Client: What is the target?

Consultant: It is a DNA-deoxyinosine glycosylase from Bifidobacterium, and the chain used here may be only one domain of it.

Target sequence: MDSHVEHHVKHVEHGFGPVWDGTSRVLVMGSMPSPKSREESFYYMHPRNRFWPVMEAVFADPADPTDIAGDTPQSRRGFALRHHVALWDVIASCDIMGASDASIRNAVPNDPTPILAAAPIARIVTTGAKAAQLYRRLIAPALAANGIDVPMTPLPSTSPANASMSLDRLIAVYREAFIPYLP

Client: The binder is a nanobody, numbered straight along its chain.

Starting design: QVQLQESGGGLVQPGGSLRLSCAASGDTSSIFSVGWYRQAPGHQRELVAVKNSRGYTYYTESVKGRFTISRDNARKMVYLQMNSLKPEDTAVYYCNAPSGPGLSASAPPYIYWGQGTQVTVSS

Here is the predicted structure of the unmutated complex.
Amino acid sequence: MDSHVEHHVKHVEHGFGPVWDGTSRVLVMGSMPSPKSREESFYYMHPRNRFWPVMEAVFADPADPTDIAGDTPQSRRGFALRHHVALWDVIASCDIMGASDASIRNAVPNDPTPILAAAPIARIVTTGAKAAQLYRRLIAPALAANGIDVPMTPLPSTSPANASMSLDRLIAVYREAFIPYLP
Amino acid sequence: QVQLQESGGGLVQPGGSLRLSCAASGDTSSIFSVGWYRQAPGHQRELVAVKNSRGYTYYTESVKGRFTISRDNARKMVYLQMNSLKPEDTAVYYCNAPSGPGLSASAPPYIYWGQGTQVTVSS
């Protein structure tokens, strides 16, 4: 029976690195990139994910119509770095059945310590309840053991599966969390 | 403005030692961290060691136990003591100093880089 279960379980790797530089002030962590994001090797690439529309609404300079995230990895990387937002996920690799975050097993976490040591990150935010749960279990204890006290704020998922959260409501919640990092 | 100048690179045999220095000049009051990155031909620049204003020190796994970062705040110097050098440590080493959160939200942060110093480990 163990072999039958293992035939339905896939091992997945994050497959790409974080977006950050020494000017980053906030670190955004999801749980694991969606299949589309892994295919594109970049963050929140599913066409219906609201992350980039939310981040544009929160961060873009309304006086500069060219300050947009766009729809390519290159333009989204530039938008994040320009606004001092670092991007990663909690999980480096795991086993998963289907596309369900609930089936995640054998998770190996990423280590944000290099980023937290090198950049002036004042806050970590998690995107979605699973990311917050995994962060508290896999990341937070190791940071505390190293004397790193950067606080984490859980944020709602921007996935289209989170149907109870309208785009306007997501923008309001994300804006409130990011107020200290806006001009 | 901050200026960073690296020194102490050179040619060394495997198992040897070098001490890199990074001299900072200008107004360093807003610097959050000081660190060393390296870049080998055909590779991306990678973080080697960093020491931040909160007292935390990080080393990449391949150099733990062999490299030690230290600083002399009075002289505005940062050092990287590199012991037990291996051929894979061959790279240009860069000093780096990003500004910290003491700046207002309306002022853009800066990343200061040195010009680099070559370290070559070969027999």

Client: Where does it sit?

Consultant: On a mostly uncharged surface. Target helix residues T113, P114, A117 and A118 lead into the loop A119-P120, with I148 nearby and a second loop, D21 to R25, alongside. From the binder, F32 and S33 (CDR1) and V50, N52 and Y56 (CDR2) cover the helix side, helped by Y58 and L47. P98, P109 and I111 (CDR3) reach the D21-T23 loop. Nothing here has been measured at the bench: structures and effects alike are computer predictions.

Client: Take V50->T + Y56->W + P101->A, two changes in CDR2 and one in CDR3. Does the design improve?

Consultant: No, it is much less likely to bind, by the model, so the starting design stays the current lead. T50 still rests on A117 and A118, but W56 keeps only I148, where Y56 also reached T113, A117 and N146. P101 touches nothing before or after the change, and L103 gains R25. The lost helix contacts may matter, though the three changes are not separated.

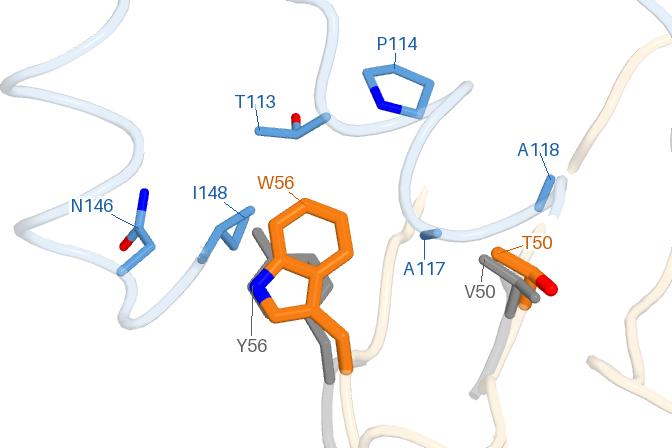
Close-up of V50->T and Y56->W, old side chains gray and new ones orange, with target residues T113, P114, A117, A118, N146 and I148 in blue. Throughout, dashed lines are the polar contacts of just the one model drawn; a bond that most other predictions lack is treated as absent in the text.

Client: Next, I111->K alone, a greasy CDR3 residue turned into a charged one.

Consultant: This change is predicted to be beneficial, and K111 enters the current lead. I111 lies against D21, G22 and T23; K111 has no lasting contact. The binder shifts, N52 now hydrogen-bonds to the backbone of L116, and Y56 hydrogen-bonds to D149. Perhaps a polar chain suits this spot better than a greasy one, but the contacts alone do not settle it.

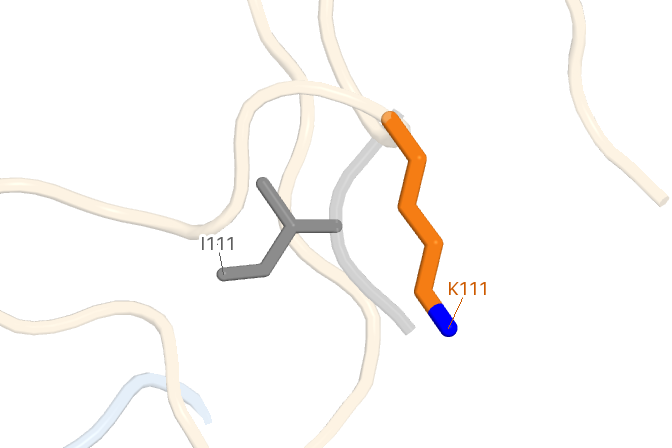
Close-up of I111->K, with the old binder laid onto the new pose and no target residue near enough to be drawn.

Client: And P98->V + A107->S + K111->Q, all in CDR3?

Consultant: More likely to bind, by the model; all three are carried forward. V98 meets G22 and P120, where P98 has no steady partner in the shifted pose. Q111 gains T23, while S107 stays clear of the target. The pose moves again: Y56 regains T113 and P109 reaches T23 and R25, at the cost of the L116 and D149 hydrogen bonds. Greasy V98 plausibly suits P120, but the gain belongs to the set.

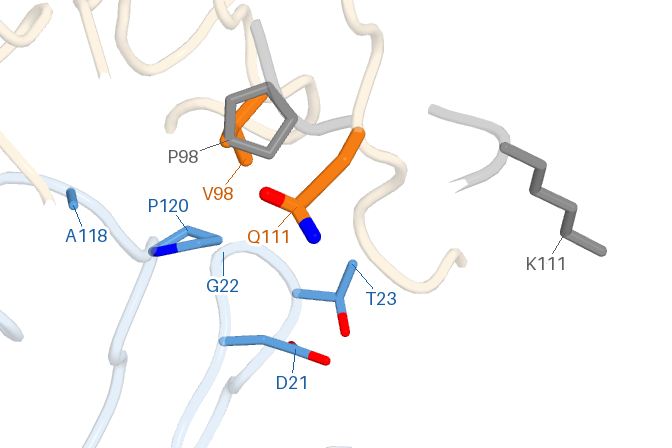
Close-up of P98->V and K111->Q, with the old binder laid onto the new pose and target residues D21, G22, T23, A118 and P120.

Client: What about F32->V + V98->R + Q111->I?

Consultant: It is predicted to be strongly deleterious, and the current lead is unchanged. The model finds no dependable placement, so there are no new contacts to read. In the lead, F32 covers A118, A119 and P120, and V98 sits on G22 and P120. Trading an aromatic ring for a smaller chain and adding a charge beside P120 could both hurt; the design cannot say which does.

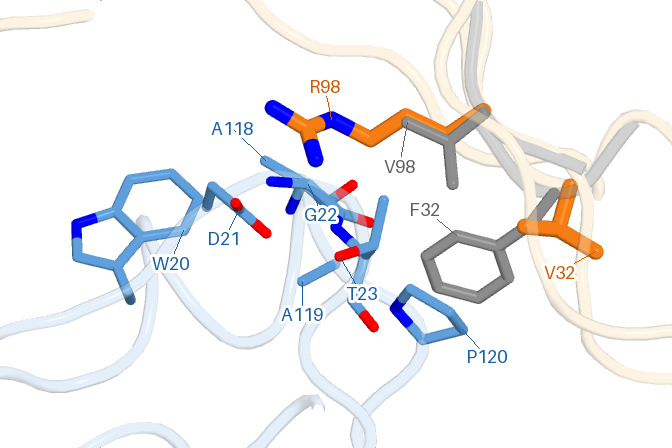
Close-up of F32->V and V98->R, laid onto the earlier design's pose, with target residues W20, D21, G22, T23, A118, A119 and P120.

Client: S33->V is a single change in CDR1, similar in size. Is it tolerated?

Consultant: Much less likely to bind, by the model, and not kept. S33 both touches A118 and hydrogen-bonds to its backbone. V33 keeps the touch but has no polar group to make the bond, which is the likeliest reason. L47 picks up A118 while F32 lets go of it.

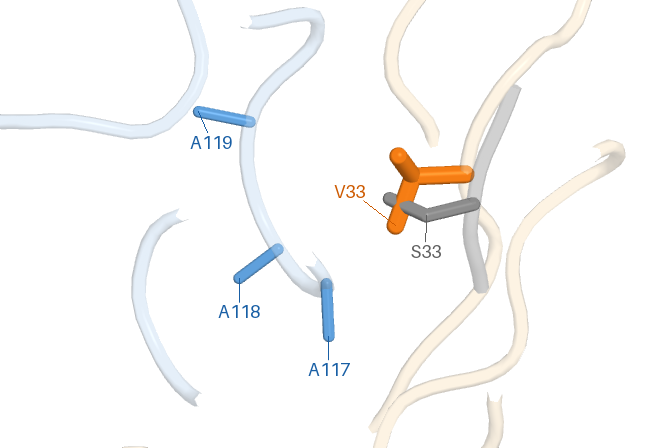
Close-up of S33->V, with target residues A117, A118 and A119.

Client: Then F32->Y + R54->S + Y56->E, across CDR1 and CDR2?

Consultant: Strongly deleterious, the model predicts, so the lead holds. Y32 hydrogen-bonds to the backbone of L116 but leaves A118. S54 loses the hydrogen bond that R54 makes to the backbone of I121. E56 only grazes N146 and I148, dropping T113 and A117, and N52 loses its bond to A117. A negative charge fits poorly against A117 and I148, which may contribute, but the changes come together.

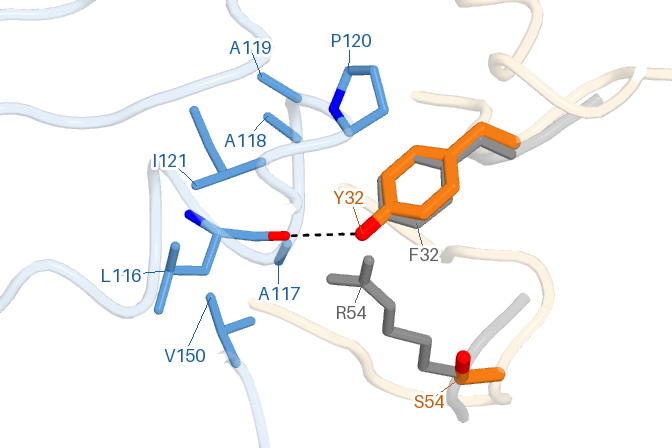
Close-up of F32->Y and R54->S, with target residues L116, A117, A118, A119, P120, I121 and V150.

Client: Back in CDR3, V98->Y + P109->T + Q111->N?

Consultant: The prediction is far worse binding, and none of it is kept. No reliable pose emerges. The lead has V98 on G22 and P120, P109 on T23, R25 and P120, and Q111 on T23, so all three changes fall on working contacts. Y98 may be too bulky for its place, though nothing here isolates it.

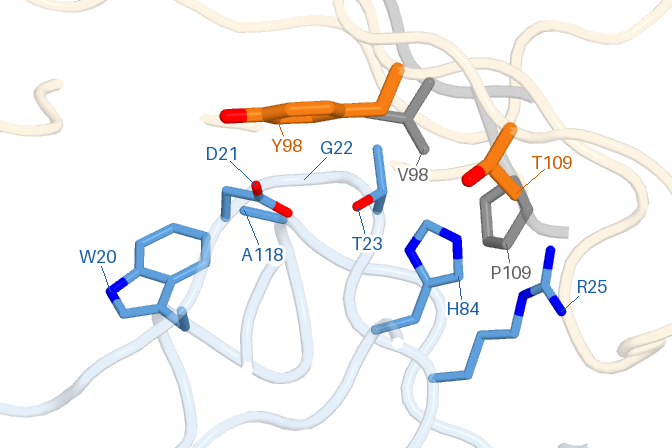
Close-up of V98->Y and P109->T, with target residues W20, D21, G22, T23, R25, H84 and A118.

Client: V98->I by itself, then: one extra carbon.

Consultant: Predicted to be neutral, so V98 stays. I98 keeps both G22 and P120, as expected from such a similar greasy chain. Q111 loses its touch on T23, with little apparent cost.

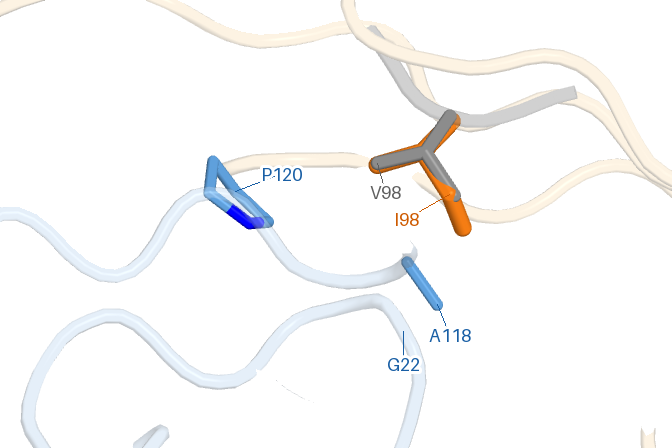
Close-up of V98->I, with target residues G22, A118 and P120.

Client: How does S33->T + Y56->K + Y110->H do?

Consultant: Much less likely to bind, by the model; the lead remains. The modelled placement is not trustworthy. Y56 normally spans T113, A117, N146 and I148, and a charged lysine is a poor match for the greasy part of that patch. T33 could still hydrogen-bond in principle, and Y110 only brushes T23, yet neither can be cleared of blame.

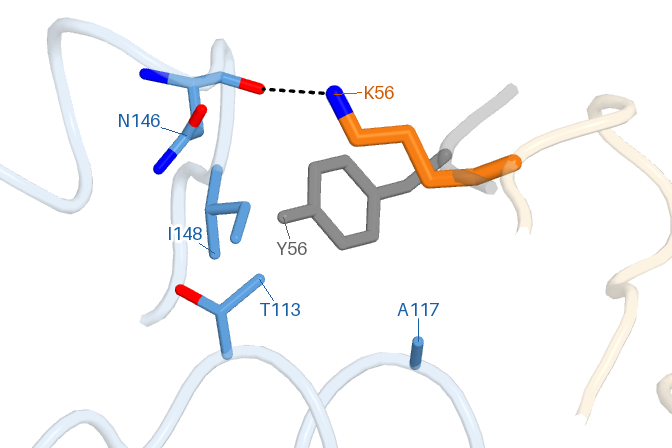
Close-up of Y56->K, with target residues T113, A117, N146 and I148.

Client: And larger side chains, V50->F + P109->Q + Q111->Y?

Consultant: This design is predicted to be far worse, and the lead is untouched. Again the pose cannot be relied on. V50 rests on A117 and A118, where a phenylalanine may be too large, but P109 and Q111 also give up their places by the T23 loop, so the cause stays open.

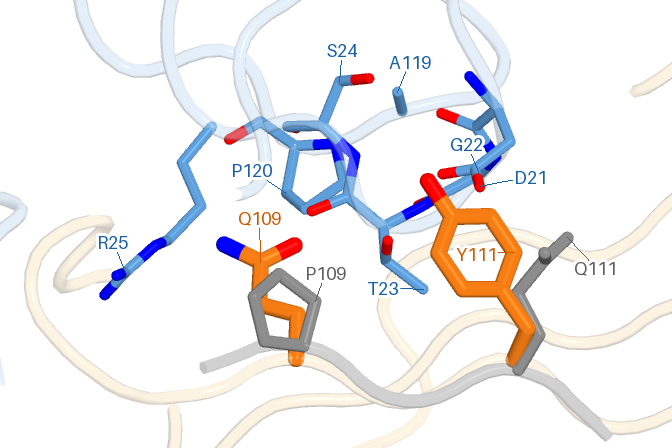
Close-up of P109->Q and Q111->Y, laid onto the earlier design's pose, with target residues D21, G22, T23, S24, R25, A119 and P120.

Client: Q111->F alone would test an aromatic there.

Consultant: It tests badly: strongly deleterious, by prediction, and dropped. F111 still lies on T23, just as Q111 does, so the contacts do not explain the fall. The loss of a polar group is one possible reason.

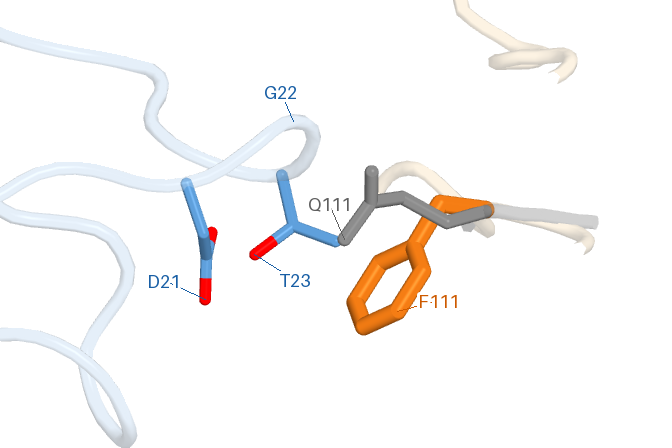
Close-up of Q111->F, with target residues D21, G22 and T23.

Client: R54->Y + V98->P + Q111->I puts the starting residues back at 98 and 111. What follows?

Consultant: Binding is predicted to be much less likely, and the lead stands. The pose shifts. Y54 merely skims P120 and I121 without R54's hydrogen bond, P98 moves to A118, and I111 holds nothing steadily. Y56 trades T113 and A117 for V150 and the backbone of D149, N52 bonds to the backbone of L116, and P109 leaves T23. Losing polar groups at 54 and 111 may count, but the shares are unknown.

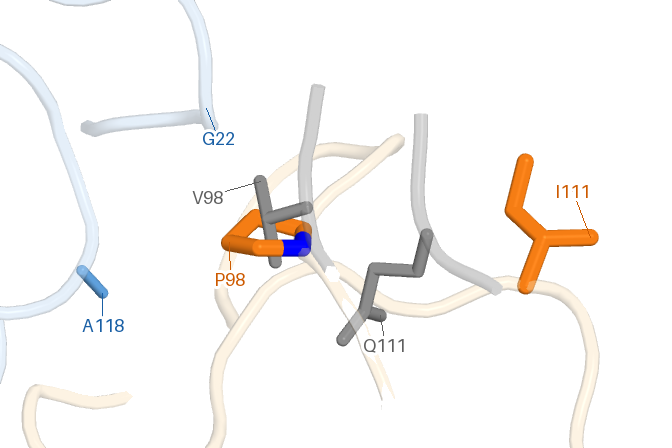
Close-up of V98->P and Q111->I, with the old binder laid onto the new pose and target residues G22 and A118.

Client: S33->I + Y56->L + Q111->T?

Consultant: Far less likely to bind, according to the model, so no change is kept. L56 does well on contacts, holding T113, A117 and I148 and adding L116. I33 touches A118, A119 and P120 but cannot make the serine's hydrogen bond, a plausible cause given S33->V. T111 scarcely meets T23, F32 loses A118 and A119, and V98 loses G22. N52 gains a bond to the backbone of L116, and P101 gains A122.

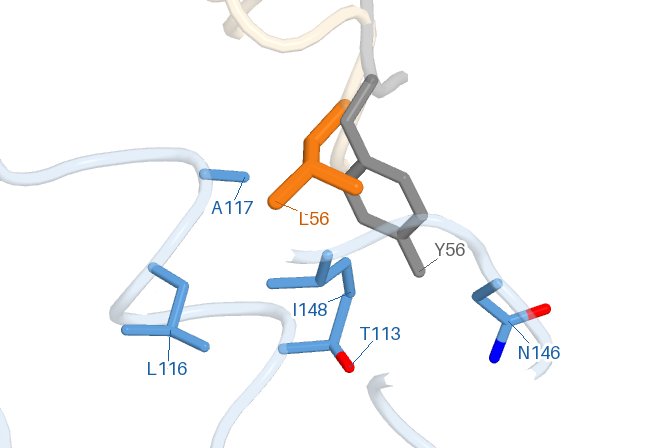
Close-up of Y56->L, with target residues T113, L116, A117, N146 and I148.

Client: F32->Y was seen in company. What does it do alone?

Consultant: It is neutral by prediction, and F32 is retained. Y32 keeps A118, A119 and P120 and adds a hydrogen bond to the backbone of L116. The ring is preserved, which probably matters more than the added hydroxyl. This also makes F32->Y an unlikely culprit in the earlier trio.

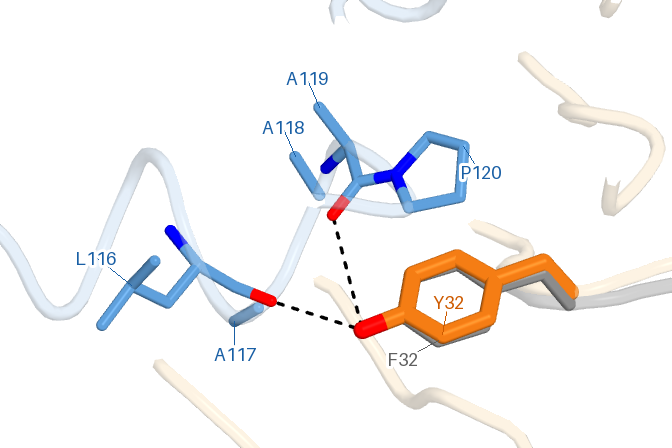
Close-up of F32->Y, with target residues L116, A117, A118, A119 and P120.

Client: N52->W + A105->G + Y110->F?

Consultant: Predicted to be strongly deleterious; the lead is kept. The model cannot place this binder with confidence. N52 touches A117 and hydrogen-bonds to its backbone, and a much bulkier tryptophan may not fit there. A105 and Y110 make only faint contacts, with R25 and T23, but their changes are not tested apart.

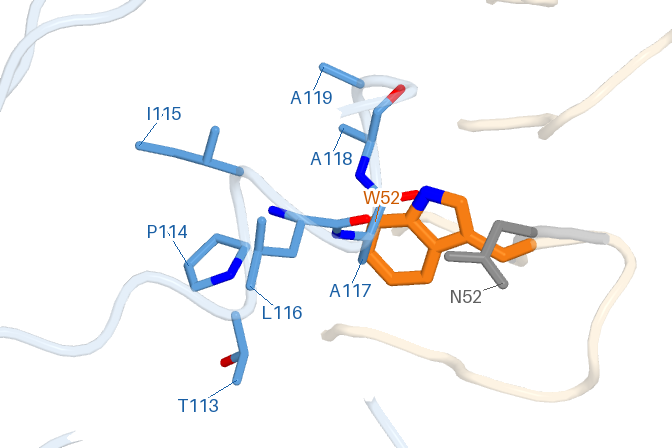
Close-up of N52->W, laid onto the earlier design's pose, with target residues T113, P114, I115, L116, A117, A118 and A119.

Client: Now Y56->L + G100->I + A105->P, one in CDR2 and two in CDR3.

Consultant: More likely to bind, by the model, and all three join the current lead. L56 keeps T113, A117 and I148, giving up N146. I100 settles on P120, which G100 hardly reaches. P105 meets Y181 and hydrogen-bonds through its own backbone to R25, while neighbouring S106 pairs backbone to backbone with P180. Y58 adds T113; Q111 leaves T23. Extra greasy contact is a reasonable explanation, with credit shared.

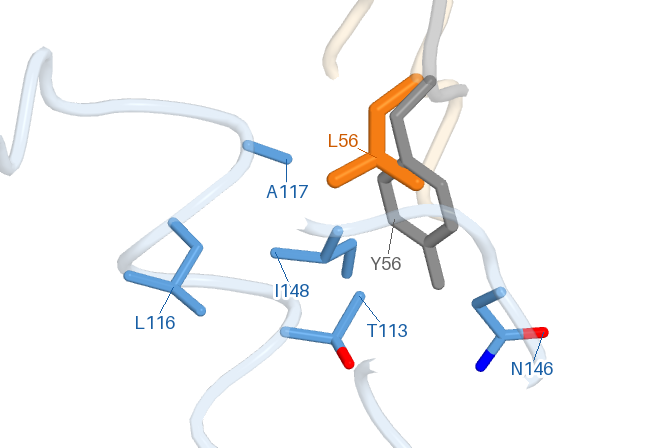
Close-up of Y56->L, with target residues T113, L116, A117, N146 and I148.

Client: From that lead, F32->M + L56->Y + Y58->I?

Consultant: Much less likely to bind, the model says, and the lead survives. No pose is dependable. F32 covers A119 and P120, and Y58 covers T113 and P114; both lose their aromatic rings, which may hurt. Y56 serves in earlier leads, so it is a less obvious suspect, though CDR3 differs here.

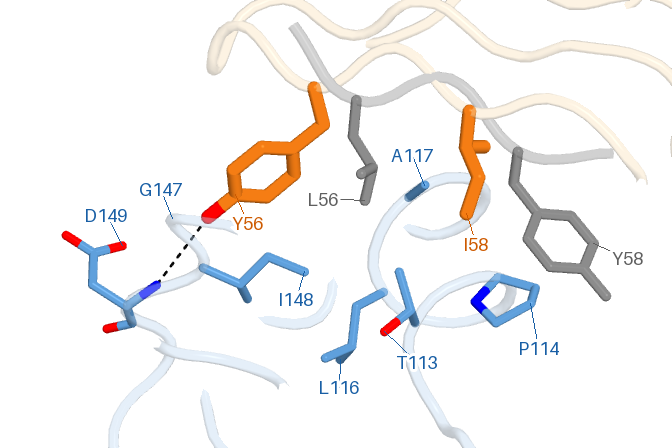
Close-up of L56->Y and Y58->I, with target residues T113, P114, L116, A117, G147, I148 and D149.

Client: Which design is best overall?

Consultant: The one carrying Y56->L + P98->V + G100->I + A105->P + A107->S + I111->Q. It is predicted to be far more likely to bind than the start, with a confident modelled interface.

Best design: QVQLQESGGGLVQPGGSLRLSCAASGDTSSIFSVGWYRQAPGHQRELVAVKNSRGLTYYTESVKGRFTISRDNARKMVYLQMNSLKPEDTAVYYCNAVSIPGLSPSSPPYQYWGQGTQVTVSS

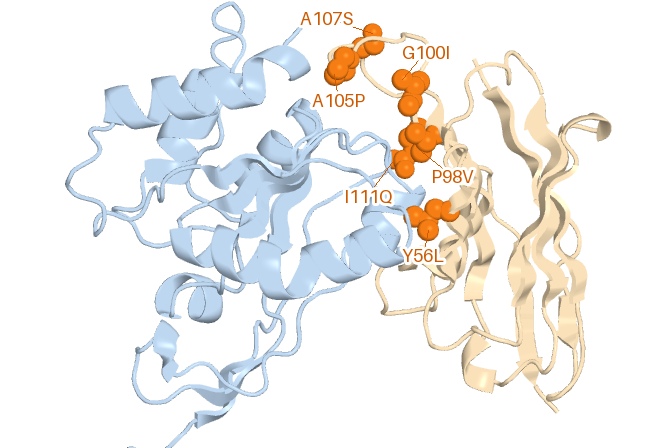
The whole complex, target pale blue and binder pale orange, with the side chains that differ from the start as orange spheres.

Client: What should a binder offer this target?

Consultant: The predictions favor these features. At 33, keep a small serine that hydrogen-bonds to the backbone of A118; greasy V33 fails alone. At 32, keep an aromatic ring over A119 and P120; F and Y are equivalent. At 56, use an uncharged chain against T113, A117 and I148: Y and L both appear in leads, while E and K occur only in failed sets. At 98, a mid-sized greasy chain suits G22 and P120, with V and I alike; R and Y fail only in company. At 111, favor K or Q over I, and avoid F; N and T remain unresolved.

Keeping V50 and N52 against A117, Y58 on T113 and P114, and P109 by T23, R25 and P120 is the cautious choice, since their replacements fail only in mixed sets. I100 and P105 look useful towards P120, R25 and Y181, but they arrive with L56, so their separate worth is unknown. Contacts alone are not enough: F111 keeps its neighbour T23 and still fares far worse.